Biochemist: A tyrosine with aspartates nearby marks a strand of our target, the tissue metalloprotease inhibitor from Ancylostoma. What does a nanobody need to bind this protein?

The target sequence is: MRVAIVFIACFAVAHACKCEKKPRPPLEKLLCQSQFVTHAKVTKKRIDGYFIYYDLEHKEVYKPKDRSIPIELFSWREKENCGVPDLEEGKEYLIGGKVTDYGDGDLVISVSRCDLLRNWTDVSGEEKKLLGTFKCENQS

The starting nanobody is: EVQLVESGGGVVQPGGSLRLSCVASRITIKYRIMAWYRQTPGNQRDWLATILDDGIGLYADSVKGRFTVSRDNAKNTVYLQMNSLRPEDTALYYCRDQLANYWGQGTLVTVSS

In silico complex, binder last:
Amino acid sequence: MRVAIVFIACFAVAHACKCEKKPRPPLEKLLCQSQFVTHAKVTKKRIDGYFIYYDLEHKEVYKPKDRSIPIELFSWREKENCGVPDLEEGKEYLIGGKVTDYGDGDLVISVSRCDLLRNWTDVSGEEKKLLGTFKCENQS
Amino acid sequence: EVQLVESGGGVVQPGGSLRLSCVASRITIKYRIMAWYRQTPGNQRDWLATILDDGIGLYADSVKGRFTVSRDNAKNTVYLQMNSLRPEDTALYYCRDQLANYWGQGTLVTVSS
């Protein structure tokens, strides 16, 4: 009882997800905040401890354009940790998030509830044009 | 090449203790999320414990209170302290870099009277 209570209290306080109480930034801002941006199909979903992993079939990678990104995407499992447990196998999404580069080929991509995440069917034709043309400060 | 090398396995009586070590080479574990798994014949690997980059340990219910994960960044080593061992803890134990998906070769733990 006491160990479980202490564990729960520490976990809840350390990882509360606050971004869902704020208005979403516009798409262009999310694109530029993202370190990767992809149109991808989820082909497999795997729960592994406190994490969830998705295998992606990248249909088009909008960012970065000069190197490949991994097919495996991770997230926290729990929504309280800003996790994304609810992507569905066989569905397509617009995804943007973080790239962690450990060096020497250790490249990991991740997404949180606070990052860019849209059902592909909800992305308008005008937004698709933006995906093909957007520029951010570091694209000179 | 990246290597994770587990050691410290062996034969121990029920109620006993073992400490497993996982030494990493060609990567620096300090900022990595490291994990321990175990596997019995004919089964998939079961997650046991994860140590986050800030040192917080997360545990499967089956090992809470008996196992403790820790790290020594100066030695580039992750540990699993296993106490109150039971026959059902008999398995091949693996270290993993959980996000970059590197696995060790495993160390065998046998708990028998």

Structural biologist: Every structure and change in binding here is a computer model's prediction, and none is a measurement. Each candidate is compared with its parent, the best design so far. Numbering runs sequentially along each chain, without an antibody scheme.

Biochemist: The first candidate pairs Ile33Tyr in CDR1 with Gln98Phe in CDR3. What happens?

Structural biologist: The pair is predicted to weaken binding. Both substitutions add aromatic bulk, but neither this candidate nor the starting nanobody can be placed reliably on the target, so contacts cannot explain the loss.

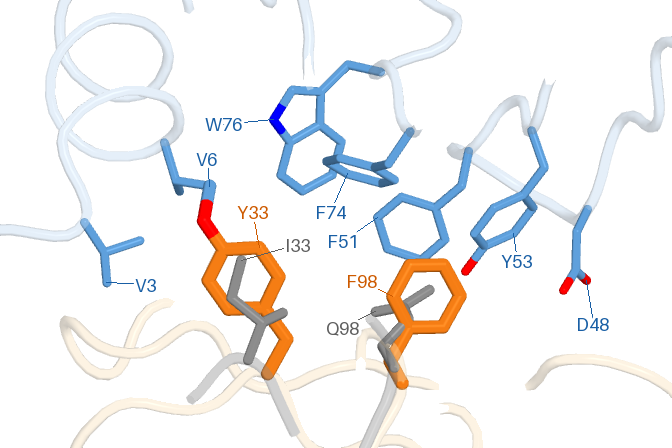
Ile33Tyr and Gln98Phe, with old side chains gray, new ones orange and target residues blue, including Asp48, Phe51, Tyr53, Phe74 and Trp76. Dashes in these pictures mark polar contacts in a single prediction; the discussion ignores those that don't recur across predictions.

Biochemist: What about Arg32Leu in CDR1 with Leu99Phe in CDR3?

Structural biologist: This too is predicted to weaken binding. One loop loses a positive charge and the other gains a ring. The binding geometry remains uncertain, and neither substitution can be blamed alone.

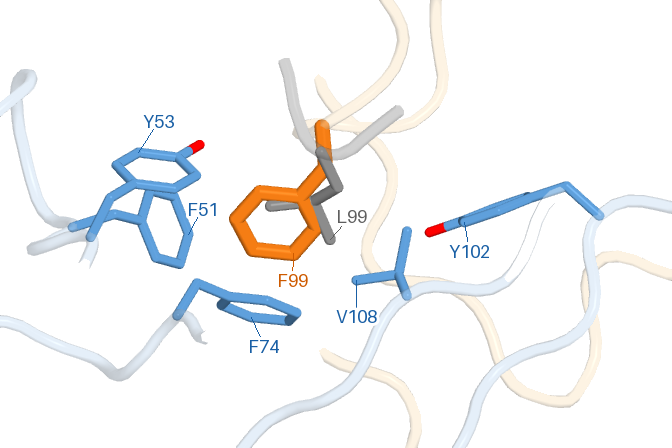
Leu99Phe with target Phe51, Tyr53, Phe74, Tyr102 and Val108.

Biochemist: And Arg96Lys, at the start of CDR3?

Structural biologist: Predicted binding is essentially unchanged. Lysine keeps the positive charge, and there is still no dependable interface to inspect.

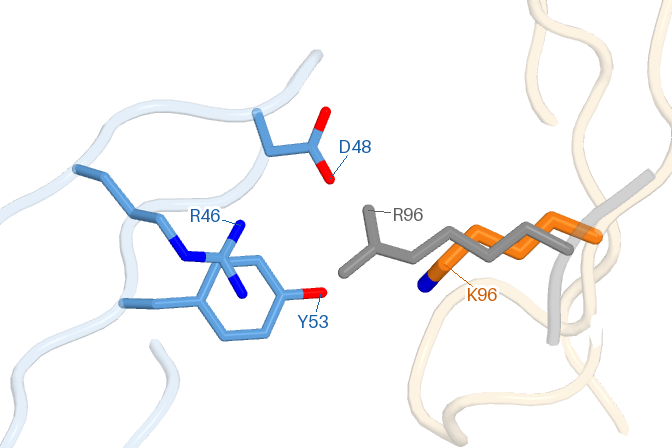
Arg96Lys with target Arg46, Asp48 and Tyr53.

Biochemist: What if Arg96Ser removes that charge?

Structural biologist: Again, predicted binding holds about level. The charge seems to matter little in this parent, though with the placement unresolved I cannot say why.

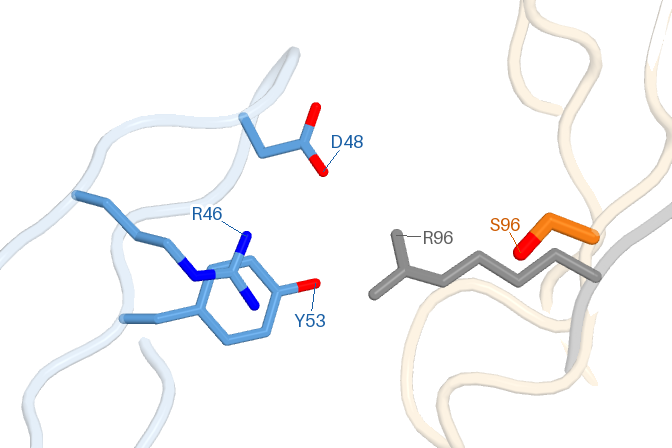
Arg96Ser with target Arg46, Asp48 and Tyr53.

Biochemist: How does Arg32Thr fare?

Structural biologist: It is predicted to weaken binding, so the starting nanobody remains the parent. There are no trustworthy contacts to compare, but this lone substitution suggests that arginine's length or charge is useful here.

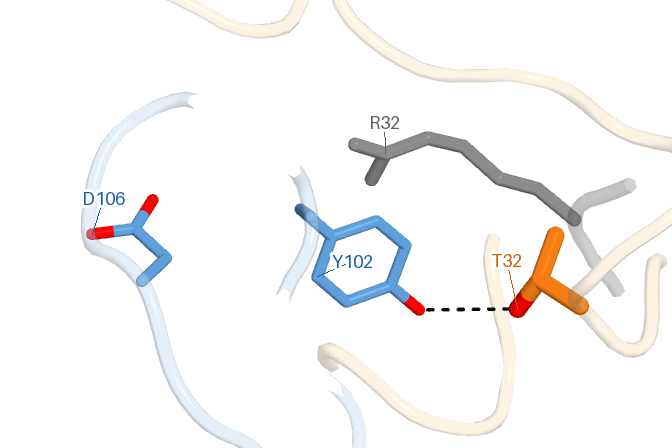
Arg32Thr with target Tyr102 and Asp106.

Biochemist: What comes of Tyr31Arg in CDR1 together with Leu99Asn?

Structural biologist: Together they are predicted to strengthen binding, and this candidate becomes the parent. The nanobody now takes up a defined position. Its Arg31 hydrogen-bonds to the backbone of target Asp101 and lies against target Tyr102, the tyrosine among the aspartates. Its Asn99 hydrogen-bonds to target Tyr53 and rests on target Phe74 and Val108. Both side chains combine a polar bond with packing, which plausibly suits this mixed surface, but the comparison cannot divide the credit.

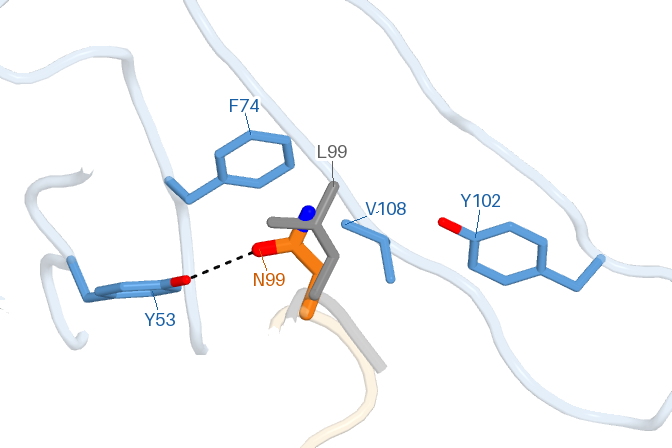
Leu99Asn with target Tyr53, Phe74, Tyr102 and Val108.

Biochemist: The nanobody has its own Tyr102, in CDR3. What does Tyr102Phe do?

Structural biologist: It leaves predicted binding about the same, and the parent stays. The tyrosine touches and hydrogen-bonds to target Asp106, whereas phenylalanine, lacking the hydroxyl, makes no lasting contact. Meanwhile, nanobody Gln98 loses its hydrogen bond to the backbone of target Asp48 and gains one from its own backbone to target Tyr53, which may partly compensate.

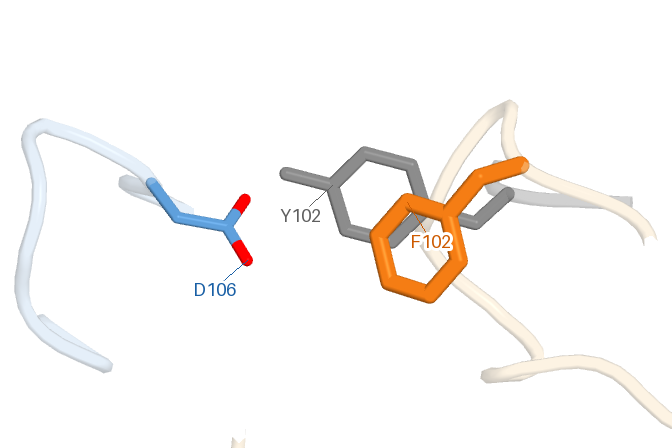
Nanobody Tyr102Phe with target Asp106.

Biochemist: And Gln98Arg with Tyr102Lys, both in CDR3?

Structural biologist: That combination is predicted to weaken binding greatly. In the parent, Gln98 bonds to the backbone of target Asp48 and leans on target Phe51, while nanobody Tyr102 engages target Asp106. With two long, positive side chains in their place, the complex has no reliable arrangement. Acidic neighbors apparently do not guarantee that added positive charge helps, though either substitution could be responsible.

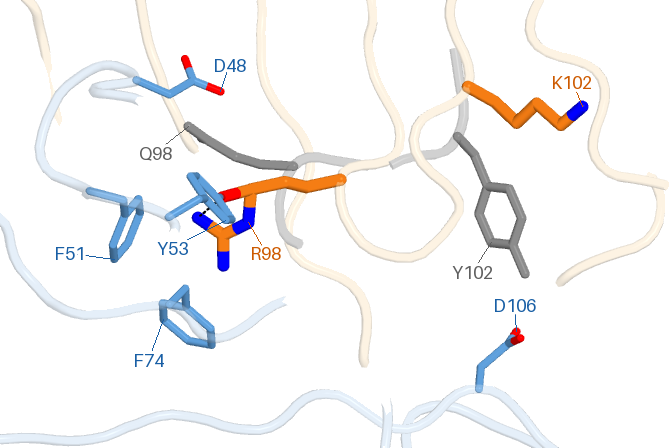
Gln98Arg and Tyr102Lys with target Asp48, Phe51, Tyr53, Phe74 and Asp106.

Biochemist: What about Lys30Ser in CDR1?

Structural biologist: Serine there is predicted to weaken binding. Lys30 has no persistent contact with the target, yet without it the nanobody's placement becomes uncertain. The contacts do not explain this result.

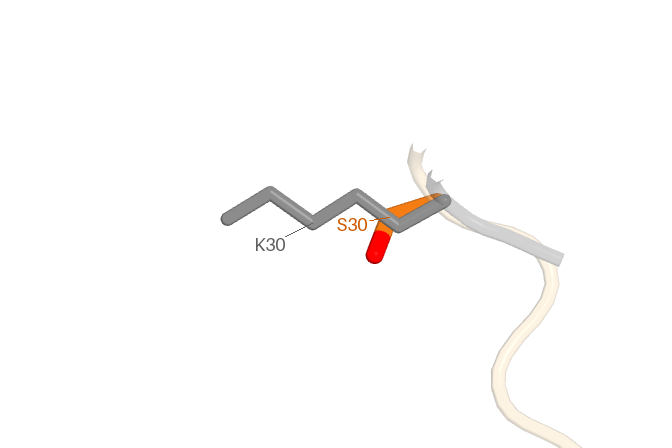
Lys30Ser, with no target residue close enough to draw.

Biochemist: How do Asn99Leu and Ala100Leu do together in CDR3?

Structural biologist: They are predicted to strengthen binding by a large margin, and both pass into the new parent. Ala100 only grazes target Asp106, while the longer Leu100 packs against target Asp106 and Val108. Leu99 gives up the hydrogen bond to target Tyr53 but sits against that residue, Phe74 and Val108. The backbone of nanobody Gln98 also gains a hydrogen bond to target Tyr53. Fuller packing is a likely reason, although this pair alone cannot show which leucine matters.

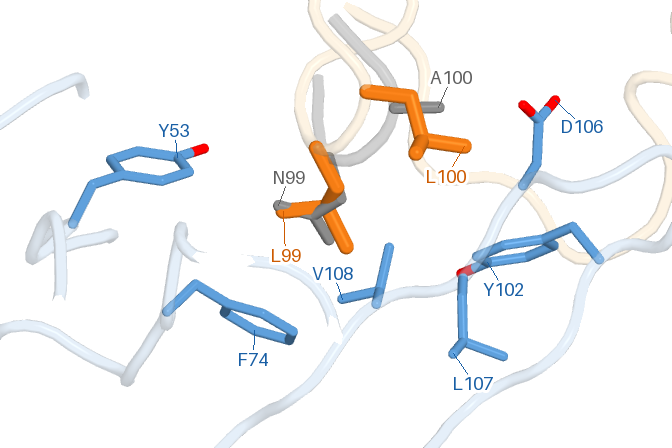
Asn99Leu and Ala100Leu with target Tyr53, Phe74, Tyr102, Asp106 and Val108.

Biochemist: Back in CDR1, what is the effect of Arg32Pro?

Structural biologist: It is predicted to weaken binding sharply. Arg32 lies against target Tyr102 and forms a salt bridge with target Asp106, and proline keeps only the tyrosine contact. Nanobody Ile29 and Leu99 now touch that tyrosine too, but Leu99 loses target Tyr53, and nanobody Tyr102 no longer packs against target Asp106. The missing salt bridge probably matters, and proline's constrained backbone may add to the cost.

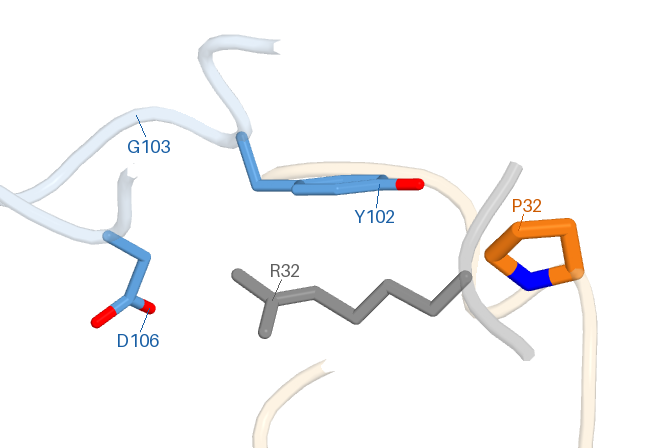
Arg32Pro with target Tyr102, Gly103 and Asp106.

Biochemist: And Thr28Asn, in the same loop?

Structural biologist: No appreciable change in binding is predicted, so threonine stays. Neither side chain keeps in contact with the target, which fits the outcome.

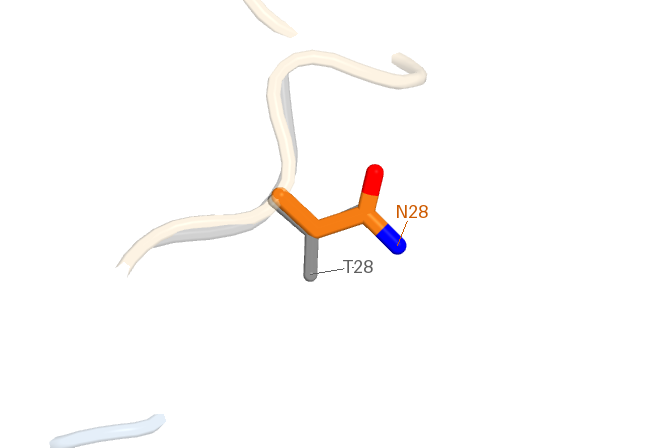
Thr28Asn, with no target residue near enough to show.

Biochemist: What happens with Leu100Arg?

Structural biologist: Arginine is predicted to weaken binding severely. It still touches target Asp106, adds a salt bridge to it and hydrogen-bonds to the backbone of target Leu107, but it loses leucine's contact with target Val108. My inference is that the new polar bonds cannot repay the lost hydrophobic packing and the cost of stripping water from a charged group.

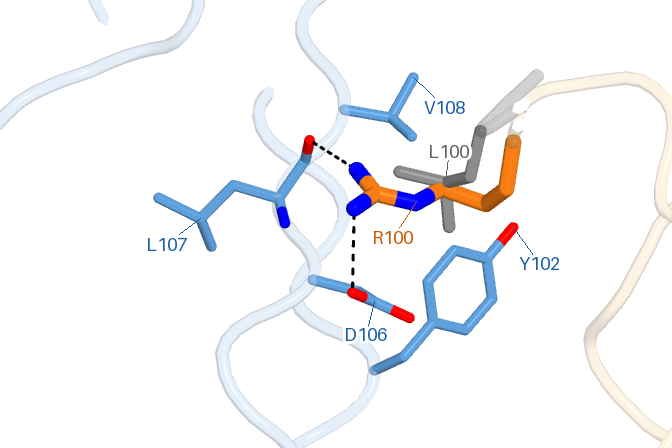
Leu100Arg with target Tyr102, Asp106, Leu107 and Val108.

Biochemist: How about Arg26Ser in CDR1?

Structural biologist: Predicted binding stays much as it is, and the substitution is not kept. Arg26 merely brushes target Asp104 and serine has no steady partner, so this position looks peripheral.

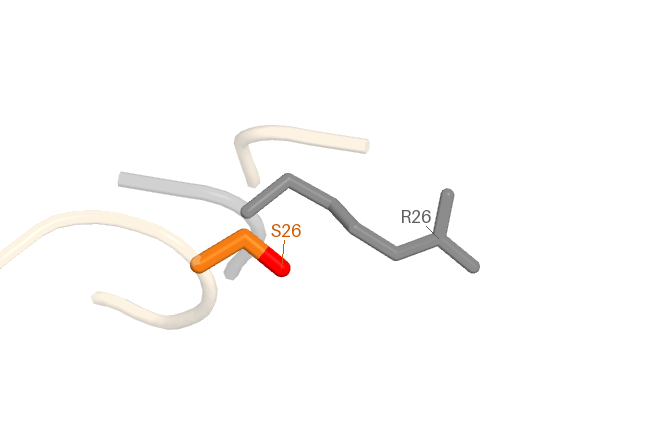
Arg26Ser, with no target residue within drawing range.

Biochemist: What do Ile27Asn in CDR1 and Leu100His in CDR3 give?

Structural biologist: This candidate is predicted to weaken binding. Ile27 hardly reaches target Asp106, whereas Asn27 hydrogen-bonds to target Asp104. His100 keeps leucine's contacts with target Asp106 and Val108 and adds target Tyr102. The contacts alone therefore do not explain the loss. Both substitutions replace a hydrophobic side chain with a more polar one, which may be costlier to bury, but their effects cannot be separated.

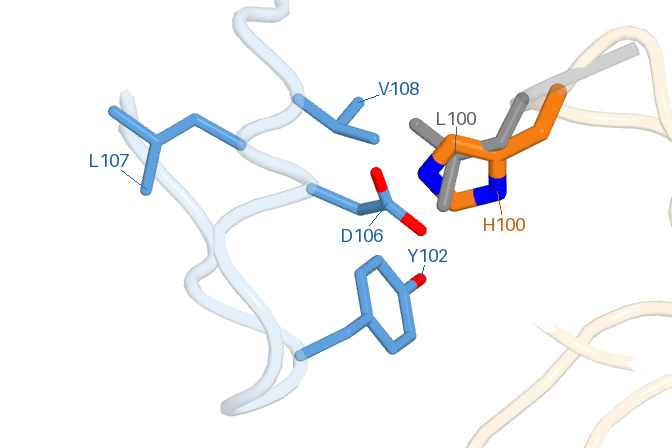
Leu100His with target Tyr102, Asp106, Leu107 and Val108.

Biochemist: And Leu99Asn on its own, in this parent?

Structural biologist: Asparagine is predicted to strengthen binding, and it is carried forward. Leucine offers only packing against target Tyr53, Phe74 and Val108. Asparagine keeps the latter two contacts and restores the hydrogen bond to Tyr53, while the backbone of nanobody Arg31 gains one to target Tyr102. An amide of about leucine's size seems to fill the space while also satisfying a polar partner.

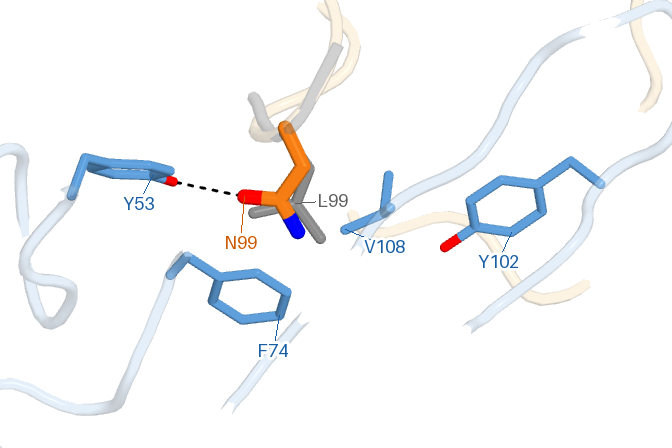
Leu99Asn with target Tyr53, Phe74, Tyr102 and Val108.

Biochemist: Which design comes out best overall?

Structural biologist: That last candidate, whose sequence is: EVQLVESGGGVVQPGGSLRLSCVASRITIKRRIMAWYRQTPGNQRDWLATILDDGIGLYADSVKGRFTVSRDNAKNTVYLQMNSLRPEDTALYYCRDQNLNYWGQGTLVTVSS

Its substitutions, Tyr31Arg, Leu99Asn and Ala100Leu, are together predicted to strengthen binding greatly over the start, with a confidently modelled interface. It differs from the earlier Arg31 and Asn99 parent only by Ala100Leu, so leucine at 100 earns the credit for that large predicted gain. Tyr31Arg is never tested alone.

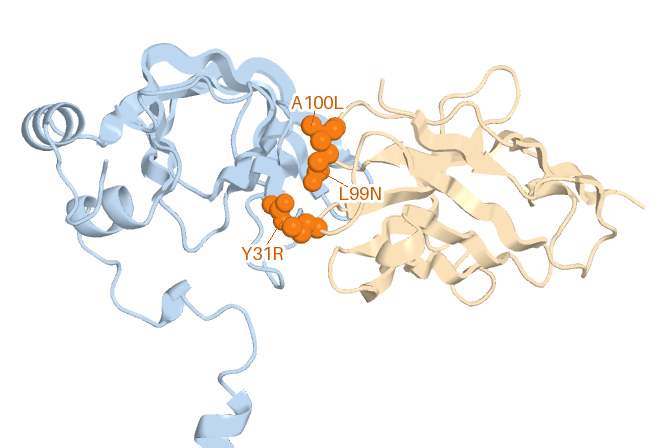
The whole final complex, with the target pale blue, the nanobody pale orange and side chains that differ from the start as orange spheres.

Biochemist: So what does this target want from a binder?

Structural biologist: The predictions favor a CDR3 that combines packing with uncharged hydrogen-bonding groups. That means leucine at 100 against target Tyr102, Asp106 and Val108, and a small amide at 99 bonding to target Tyr53. Nanobody Gln98 also bonds to that tyrosine and rests on target Phe51. In CDR1, they favor arginine at 32 for its salt bridge to target Asp106, with both it and Arg31 lying against target Tyr102.

Around that core, nanobody Ile33 meets target Phe51, and CDR2 Leu52 and Leu58 cover target Trp76. Framework Tyr37 bonds to target Asp48, and framework Trp47 lies on target Gly49 and Tyr50. These CDR2 and framework positions are never varied, so their preferences remain open. Nanobody positions 26, 28 and 102 tolerate the single substitutions tried, as does 96 in the starting design.

The predictions argue against replacing Arg32, shortening Lys30 to serine, putting arginine at 100, or adding positive charges at 98 and 102 together. Near this target's aspartates, an extra salt bridge appears to be a poor trade for well-placed hydrophobic packing.